The starting design is a nanobody modeled against a bacterial four-helix bundle protein.

Target: MHNLRKLDVYAKELEVVGEVYKLTKGFPKEELFGLTSQLRRAVTSVVLNIAEGSGCGSDKEFLKFLSCALRSKHEVTACLGIALKLGYTNKETIKKLESNLEEISSMIIGLGRSLRKKV

Starting design: EVQLQASGGGLVQAGGSLRLSCAASGSFIDILRRAWYRQSPGKERELVAKSMQGPLSYADSVKGRFTISNDAAKNTVDLQMNSLKPEDTAVYYCNAAPLVYRGGKVVLDSVWGQGTQVTVSS

Computed backbone of the complex, before any changes:
Amino acid sequence: MHNLRKLDVYAKELEVVGEVYKLTKGFPKEELFGLTSQLRRAVTSVVLNIAEGSGCGSDKEFLKFLSCALRSKHEVTACLGIALKLGYTNKETIKKLESNLEEISSMIIGLGRSLRKKV
Amino acid sequence: EVQLQASGGGLVQAGGSLRLSCAASGSFIDILRRAWYRQSPGKERELVAKSMQGPLSYADSVKGRFTISNDAAKNTVDLQMNSLKPEDTAVYYCNAAPLVYRGGKVVLDSVWGQGTQVTVSS
Repeated sequence: MHNLRKLDVYAKELEVVGEVYKLTKGFPKEELFGLTSQLRRAVTSVVLNIAEGSGCGSDKEFLKFLSCALRSKHEVTACLGIALKLGYTNKETIKKLESNLEEISSMIIGLGRSLRKKV
Repeated sequence: EVQLQASGGGLVQAGGSLRLSCAASGSFIDILRRAWYRQSPGKERELVAKSMQGPLSYADSVKGRFTISNDAAKNTVDLQMNSLKPEDTAVYYCNAAPLVYRGGKVVLDSVWGQGTQVTVSS
């Protein structure tokens, strides 16, 4: 059920999670239960869905979790956009993070495509 | 690292209630998922309830009777068990998925508490 591509995306997403927790430490304290919480929830949801999906006994269930992971990644991107607009971070600081998130999206999409071809 | 301490089990009559509690201690970045499992003699361990950073999930056999809740201040997850039936008799285990640093890297771990016996008499 598992393949090397799944392991790579999992490891890369954990790296992104660490960077988001580091980034959000610098957000204003009034955001602790607002944007900080929302961004941390979204980025951890990506890794949780990948992990939970990889433990399923069927490719069909795994595809379902991968869809949830992709939607959560889009939420991360949106939260980062809000943080930029509010002045909590800047384009240079999040440039690498956004690049890694797009790479993770590509990995999720590619994994989903591979699983569908095995039907 | 992270340790889980479960408590609150015991003997109760059918129709009664018990509240299980699981406390997390140690060093971690965050705990992303907390869950309760149970194991009856001769059966595999089964998921009873889980709490992620949003939705709650329950096994069909306990829906409407059991409630999982978190207390962030105490780092505990509780399982309120109402309308208990003899088939709920089992050893109950808490499980957590903490984010931790290990060797300079972020790792998502899986940690189990020791079991607590719940016995429901008819």

Residues are numbered sequentially along each chain, not by an antibody scheme. In CDR1, I29 and D30 rest on target Y21, and L32 on target T44 and L48. In CDR2, K50 pairs with target E52, M52 meets target L48, and Q53 engages target R41 and T44. CDR3 places L99 against target V17. All structures and binding outcomes here are predictions from modeled interfaces, not measurements.

## Round 1: I29F and V106Y

I29 lies against target Y21, while V106 grazes target L14 and G18. Modeling suggests that, with both made aromatic, the binder loses affinity. No reliable pose emerges; either ring may be too bulky.

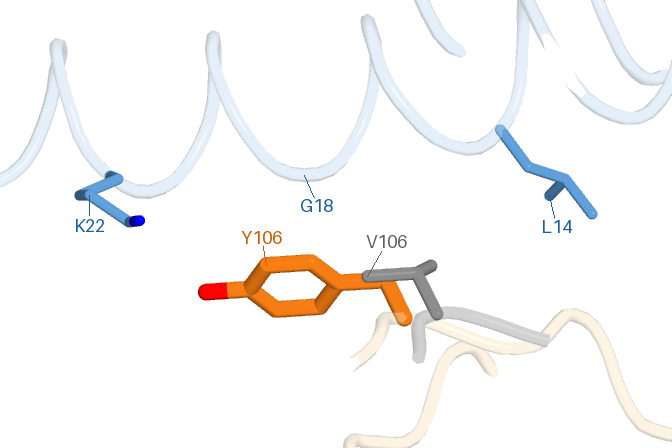
V106Y near target L14, G18 and K22, with the old side chain gray, the new one orange and target residues blue. Dashes in these pictures mark polar contacts in a single prediction; the text follows the consensus of the predictions, so the two can differ.

## Round 2: A97Y

A97, in CDR3, has no lasting contact with the target. Should it become tyrosine, recognition is predicted to improve, and this variant becomes the current lead. The ring reaches target L48, probably burying hydrophobic surface that alanine is too short to cover.

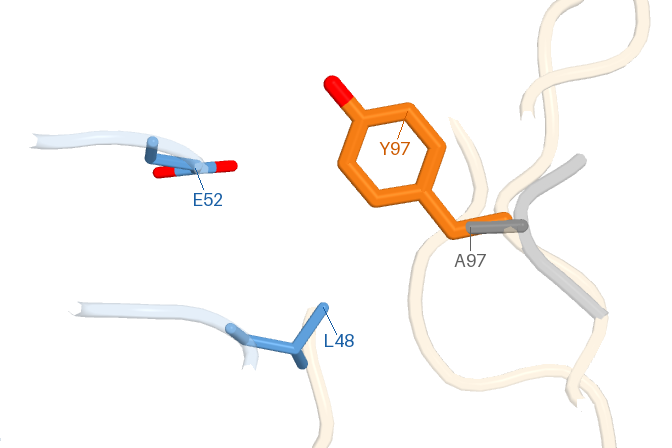
A97Y near target L48 and E52.

## Round 3: K50L, Y97E and V106Q

K50 forms a salt bridge with target E52, Y97 covers target L48, and V106 brushes target L14 and G18. Predicted binding deteriorates sharply versus the current lead, and the pose becomes uncertain. Losing a charge pair and putting an acid beside a leucine are plausible, inseparable causes.

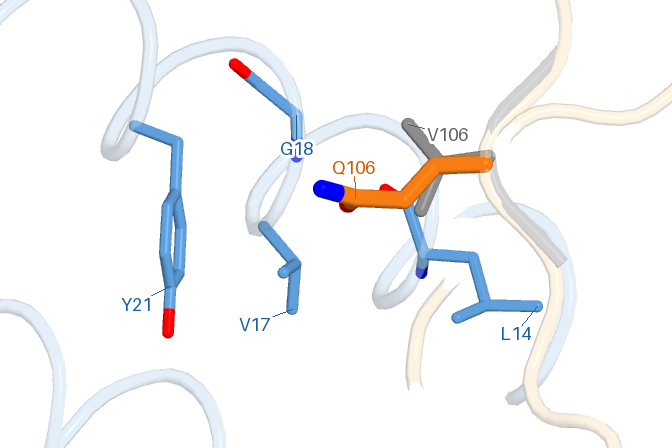
V106Q, laid onto the earlier pose, near target L14, V17, G18 and Y21.

## Round 4: D30E

D30 touches and hydrogen-bonds to target Y21. Modeling suggests that lengthening it to glutamate costs affinity. No dependable pose results, though the extra methylene may misplace the carboxylate in this background.

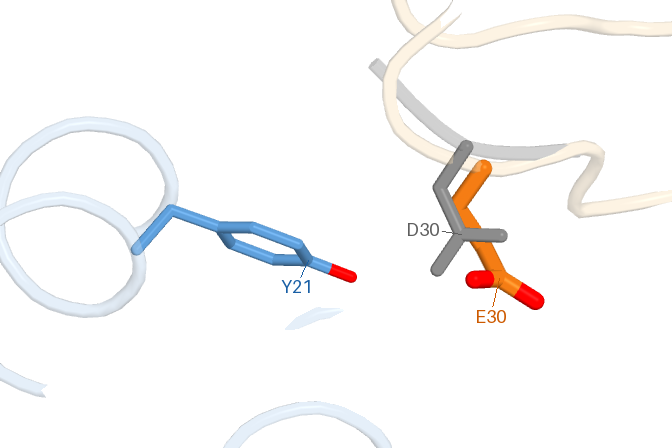
D30E near target Y21.

## Round 5: Y101W

Y101, in CDR3, makes no consistent target contact. Should tryptophan replace it, recognition is expected to deteriorate. The indole does reach target K22, so the contacts leave the loss unexplained.

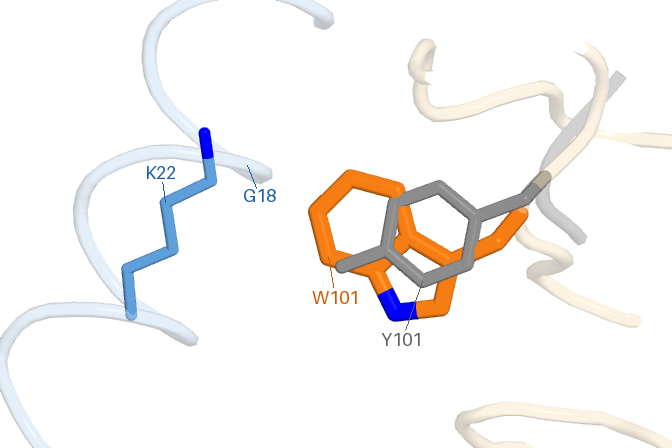
Y101W near target G18 and K22.

## Round 6: R33H

R33, in CDR1, lies against target E52 and forms a salt bridge with it. With histidine, predicted binding holds steady, and the current lead stays. The shorter, mostly neutral side chain loses contact, suggesting that this bridge is dispensable, perhaps because K50 also pairs with that glutamate.

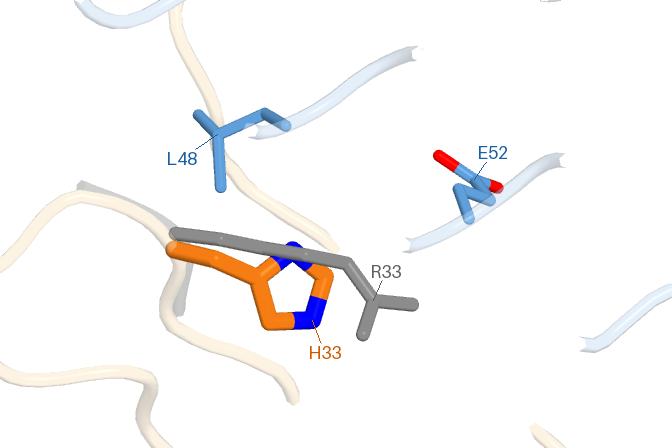
R33H near target L48 and E52.

## Round 7: K50R, P55D and Y101W

K50 pairs with target E52, whereas P55 and Y101 have no stable partners. Modeling suggests that the binder gains affinity, and all three substitutions are carried forward.

R50 keeps the salt bridge, D55 stays out of contact, and W101 meets target G18 and K22. Binder Q53 adds a hydrogen bond to the backbone of target R41 and contacts with target S45 and L48, while binder D30 leaves target Y21. Since Y101W fared worse alone, the gain presumably depends on at least one of its companions.

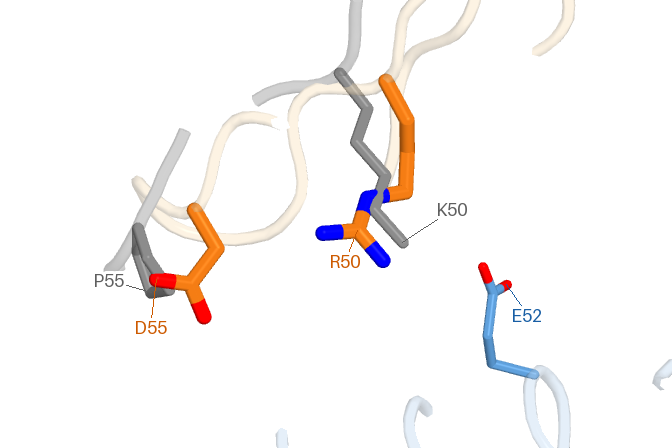
K50R and P55D, shown with target E52.

## Round 8: L108I

The backbone of L108, in CDR3, hydrogen-bonds to target Y10. Should isoleucine take its place, recognition is predicted to deteriorate greatly. No credible pose remains; branching nearer the backbone may distort the loop or fit the target poorly.

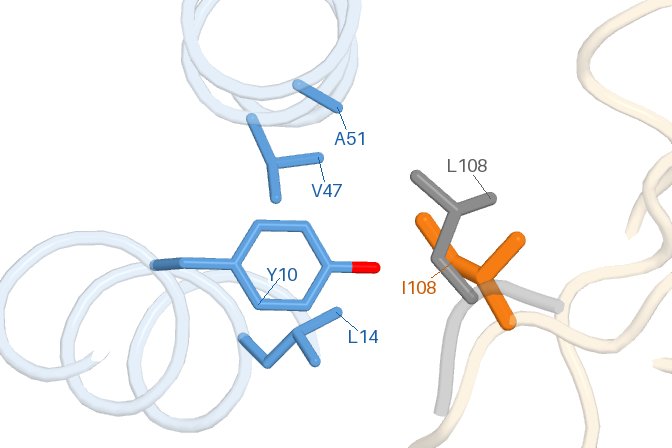
L108I near target Y10, L14, V47 and A51.

## Round 9: L32F, Y97F and L99Q

L32 sits on target T44 and L48, Y97 on target L48, and L99 on target V17 and Y21. Predicted binding falls far below that of the current lead, with no trustworthy pose. Crowding at 32, the missing hydroxyl at 97 or polarity at 99 could each contribute.

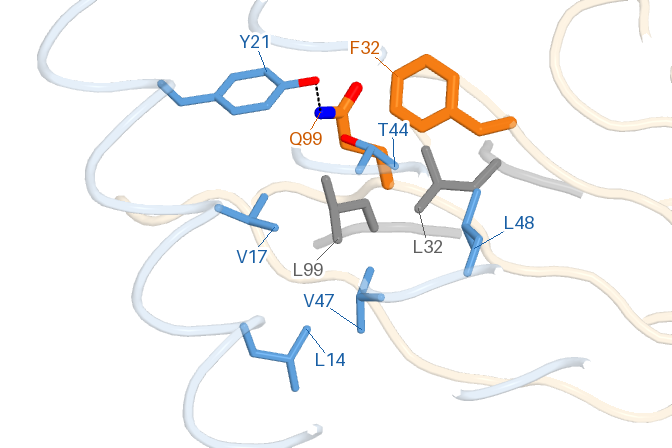
L32F and L99Q near target L14, V17, Y21, T44, V47 and L48.

## Round 10: L32P

L32 again starts against target T44 and L48. Modeling suggests that proline brings a large gain in affinity, making this the current lead.

P32 keeps both partners, but its surroundings shift. Binder R50 settles against target E52, L108 reaches target L48, and L99 exchanges target V17 for T44, while Q53 loses its hydrogen bond to target T44. The compact ring may hold CDR1 in a shape that lets the other loops seat better.

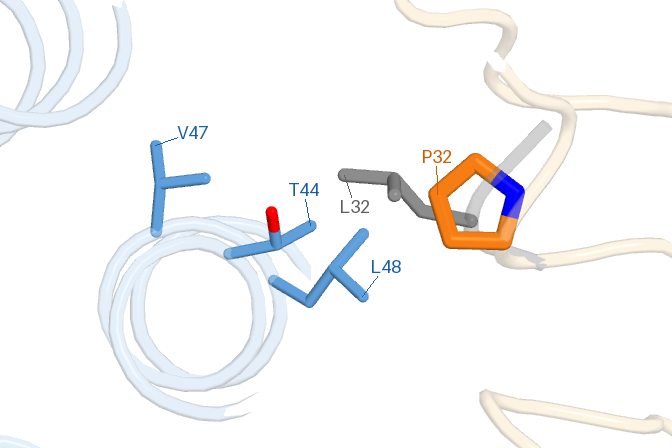
L32P near target T44, V47 and L48.

## Round 11: D30E and P98V

Neither D30 nor P98 now contacts the target consistently. Should both be replaced, recognition is expected to improve, and the pair is kept.

E30 only skims target Y21 and T44, and V98 has no steady partner. Binder W101 leaves target G18, and L108 loses target V47 and its hydrogen bond to target Y10. These contacts do not explain the gain. Removing proline may relax CDR3, and glutamate may be tolerated because, unlike in round 4, it displaces no hydrogen bond.

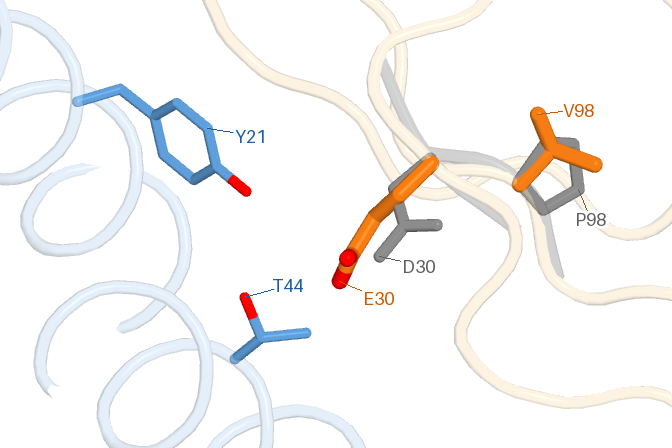
D30E and P98V, shown with target Y21 and T44.

## Round 12: L99H, W101Y and L108M

L99 rests on target Y21, W101 on target Y21 and K22, and L108 on target L48. Predicted binding deteriorates markedly versus the current lead.

H99 hydrogen-bonds to target Y21 and touches T44, and M108 spreads across target L14, V47 and L48. However, Y101 only grazes target K25, and binder I29 leaves target Y21. The new contacts may not repay the lost hydrophobic cover there, although no substitution is isolated.

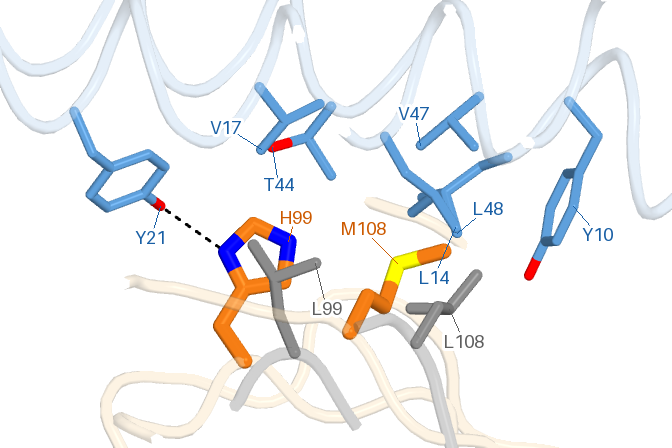
L108M and L99H near target Y10, L14, V17, Y21, T44, V47 and L48.

## Round 13: P32V

P32 nestles against target T44 and L48. Modeling suggests that, with valine, the binder loses much of its affinity. V32 touches the same residues, and binder E30 even gains a hydrogen bond to target Y21. Since both leucine and valine fare much worse than proline, its advantage probably lies in ring shape or backbone restraint.

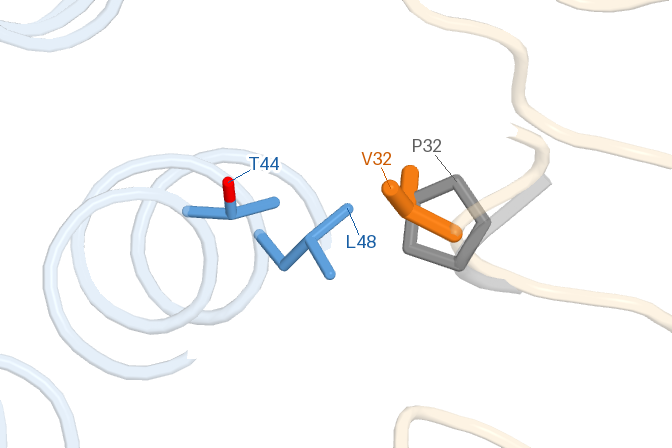
P32V near target T44 and L48.

## Round 14: R34M and D109E

Neither R34 nor D109 has a steady partner on the target. Should both change, recognition is predicted to continue essentially unaltered, and the pair is not adopted. The new residues also stay off the interface, which probably explains the indifference, although binder V106 picks up target V17.

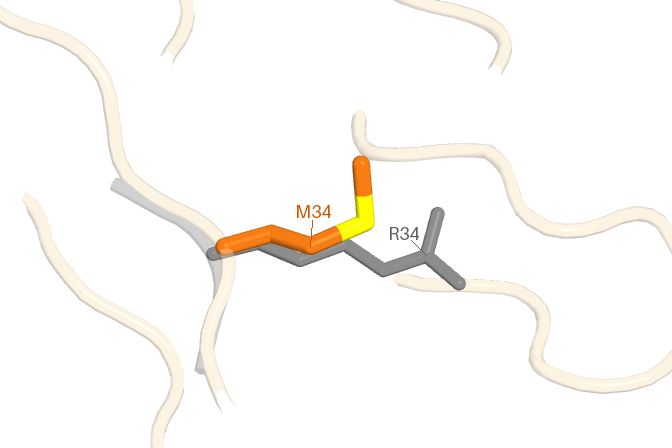
R34M, with no target residue close enough to be drawn.

## Round 15: V106L

V106 lies against target G18. With leucine, predicted binding holds steady versus the current lead, which is retained. L106 adds target V17 and binder W101 regains target G18, but L108 leaves target L48, so the changes may cancel.

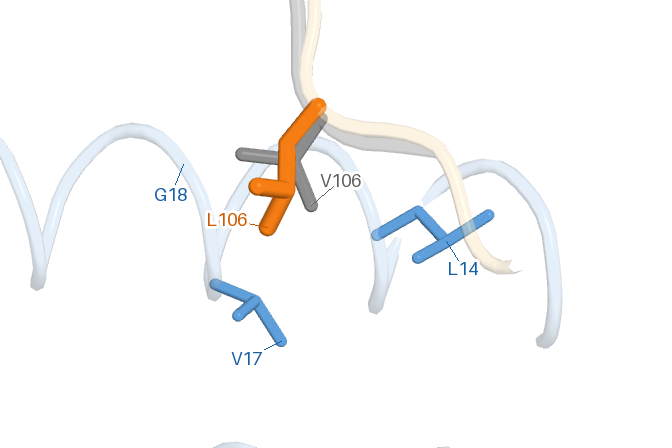
V106L near target L14, V17 and G18.

## What the target favors

The best design comes from round 11 and carries D30E, L32P, K50R, P55D, A97Y, P98V and Y101W. Its interface is modeled with confidence, and its predicted binding is far better than at the start.

Final design: EVQLQASGGGLVQAGGSLRLSCAASGSFIEIPRRAWYRQSPGKERELVARSMQGDLSYADSVKGRFTISNDAAKNTVDLQMNSLKPEDTAVYYCNAYVLVWRGGKVVLDSVWGQGTQVTVSS

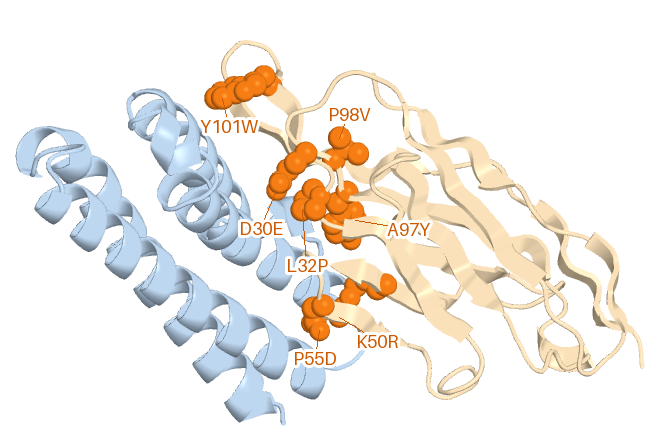
The final complex, with the target pale blue, the binder pale orange and side chains that differ from the start as orange spheres.

The predictions favor hydrophobic cover of target L48 by binder P32, M52, Y97 and L108, with proline at 32 and tyrosine at 97 each supported by a single substitution. A second patch, around target G18, Y21 and K22, takes nonpolar or aromatic side chains from I29, L99, W101 and V106, though tryptophan appears only in a gain made with other changes. Target E52 suits a positive residue at binder position 50, with R33 apparently optional, and binder Q53 supplies hydrogen bonding to target R41.

The models disfavor valine or leucine at 32 and isoleucine at 108. More tentatively, they disfavor combinations that put polar residues at 97 or 99, or aromatic rings at 29 and 106. Added contacts alone do not ensure better predicted binding, and a substitution that fails in one background can belong to an improvement in another.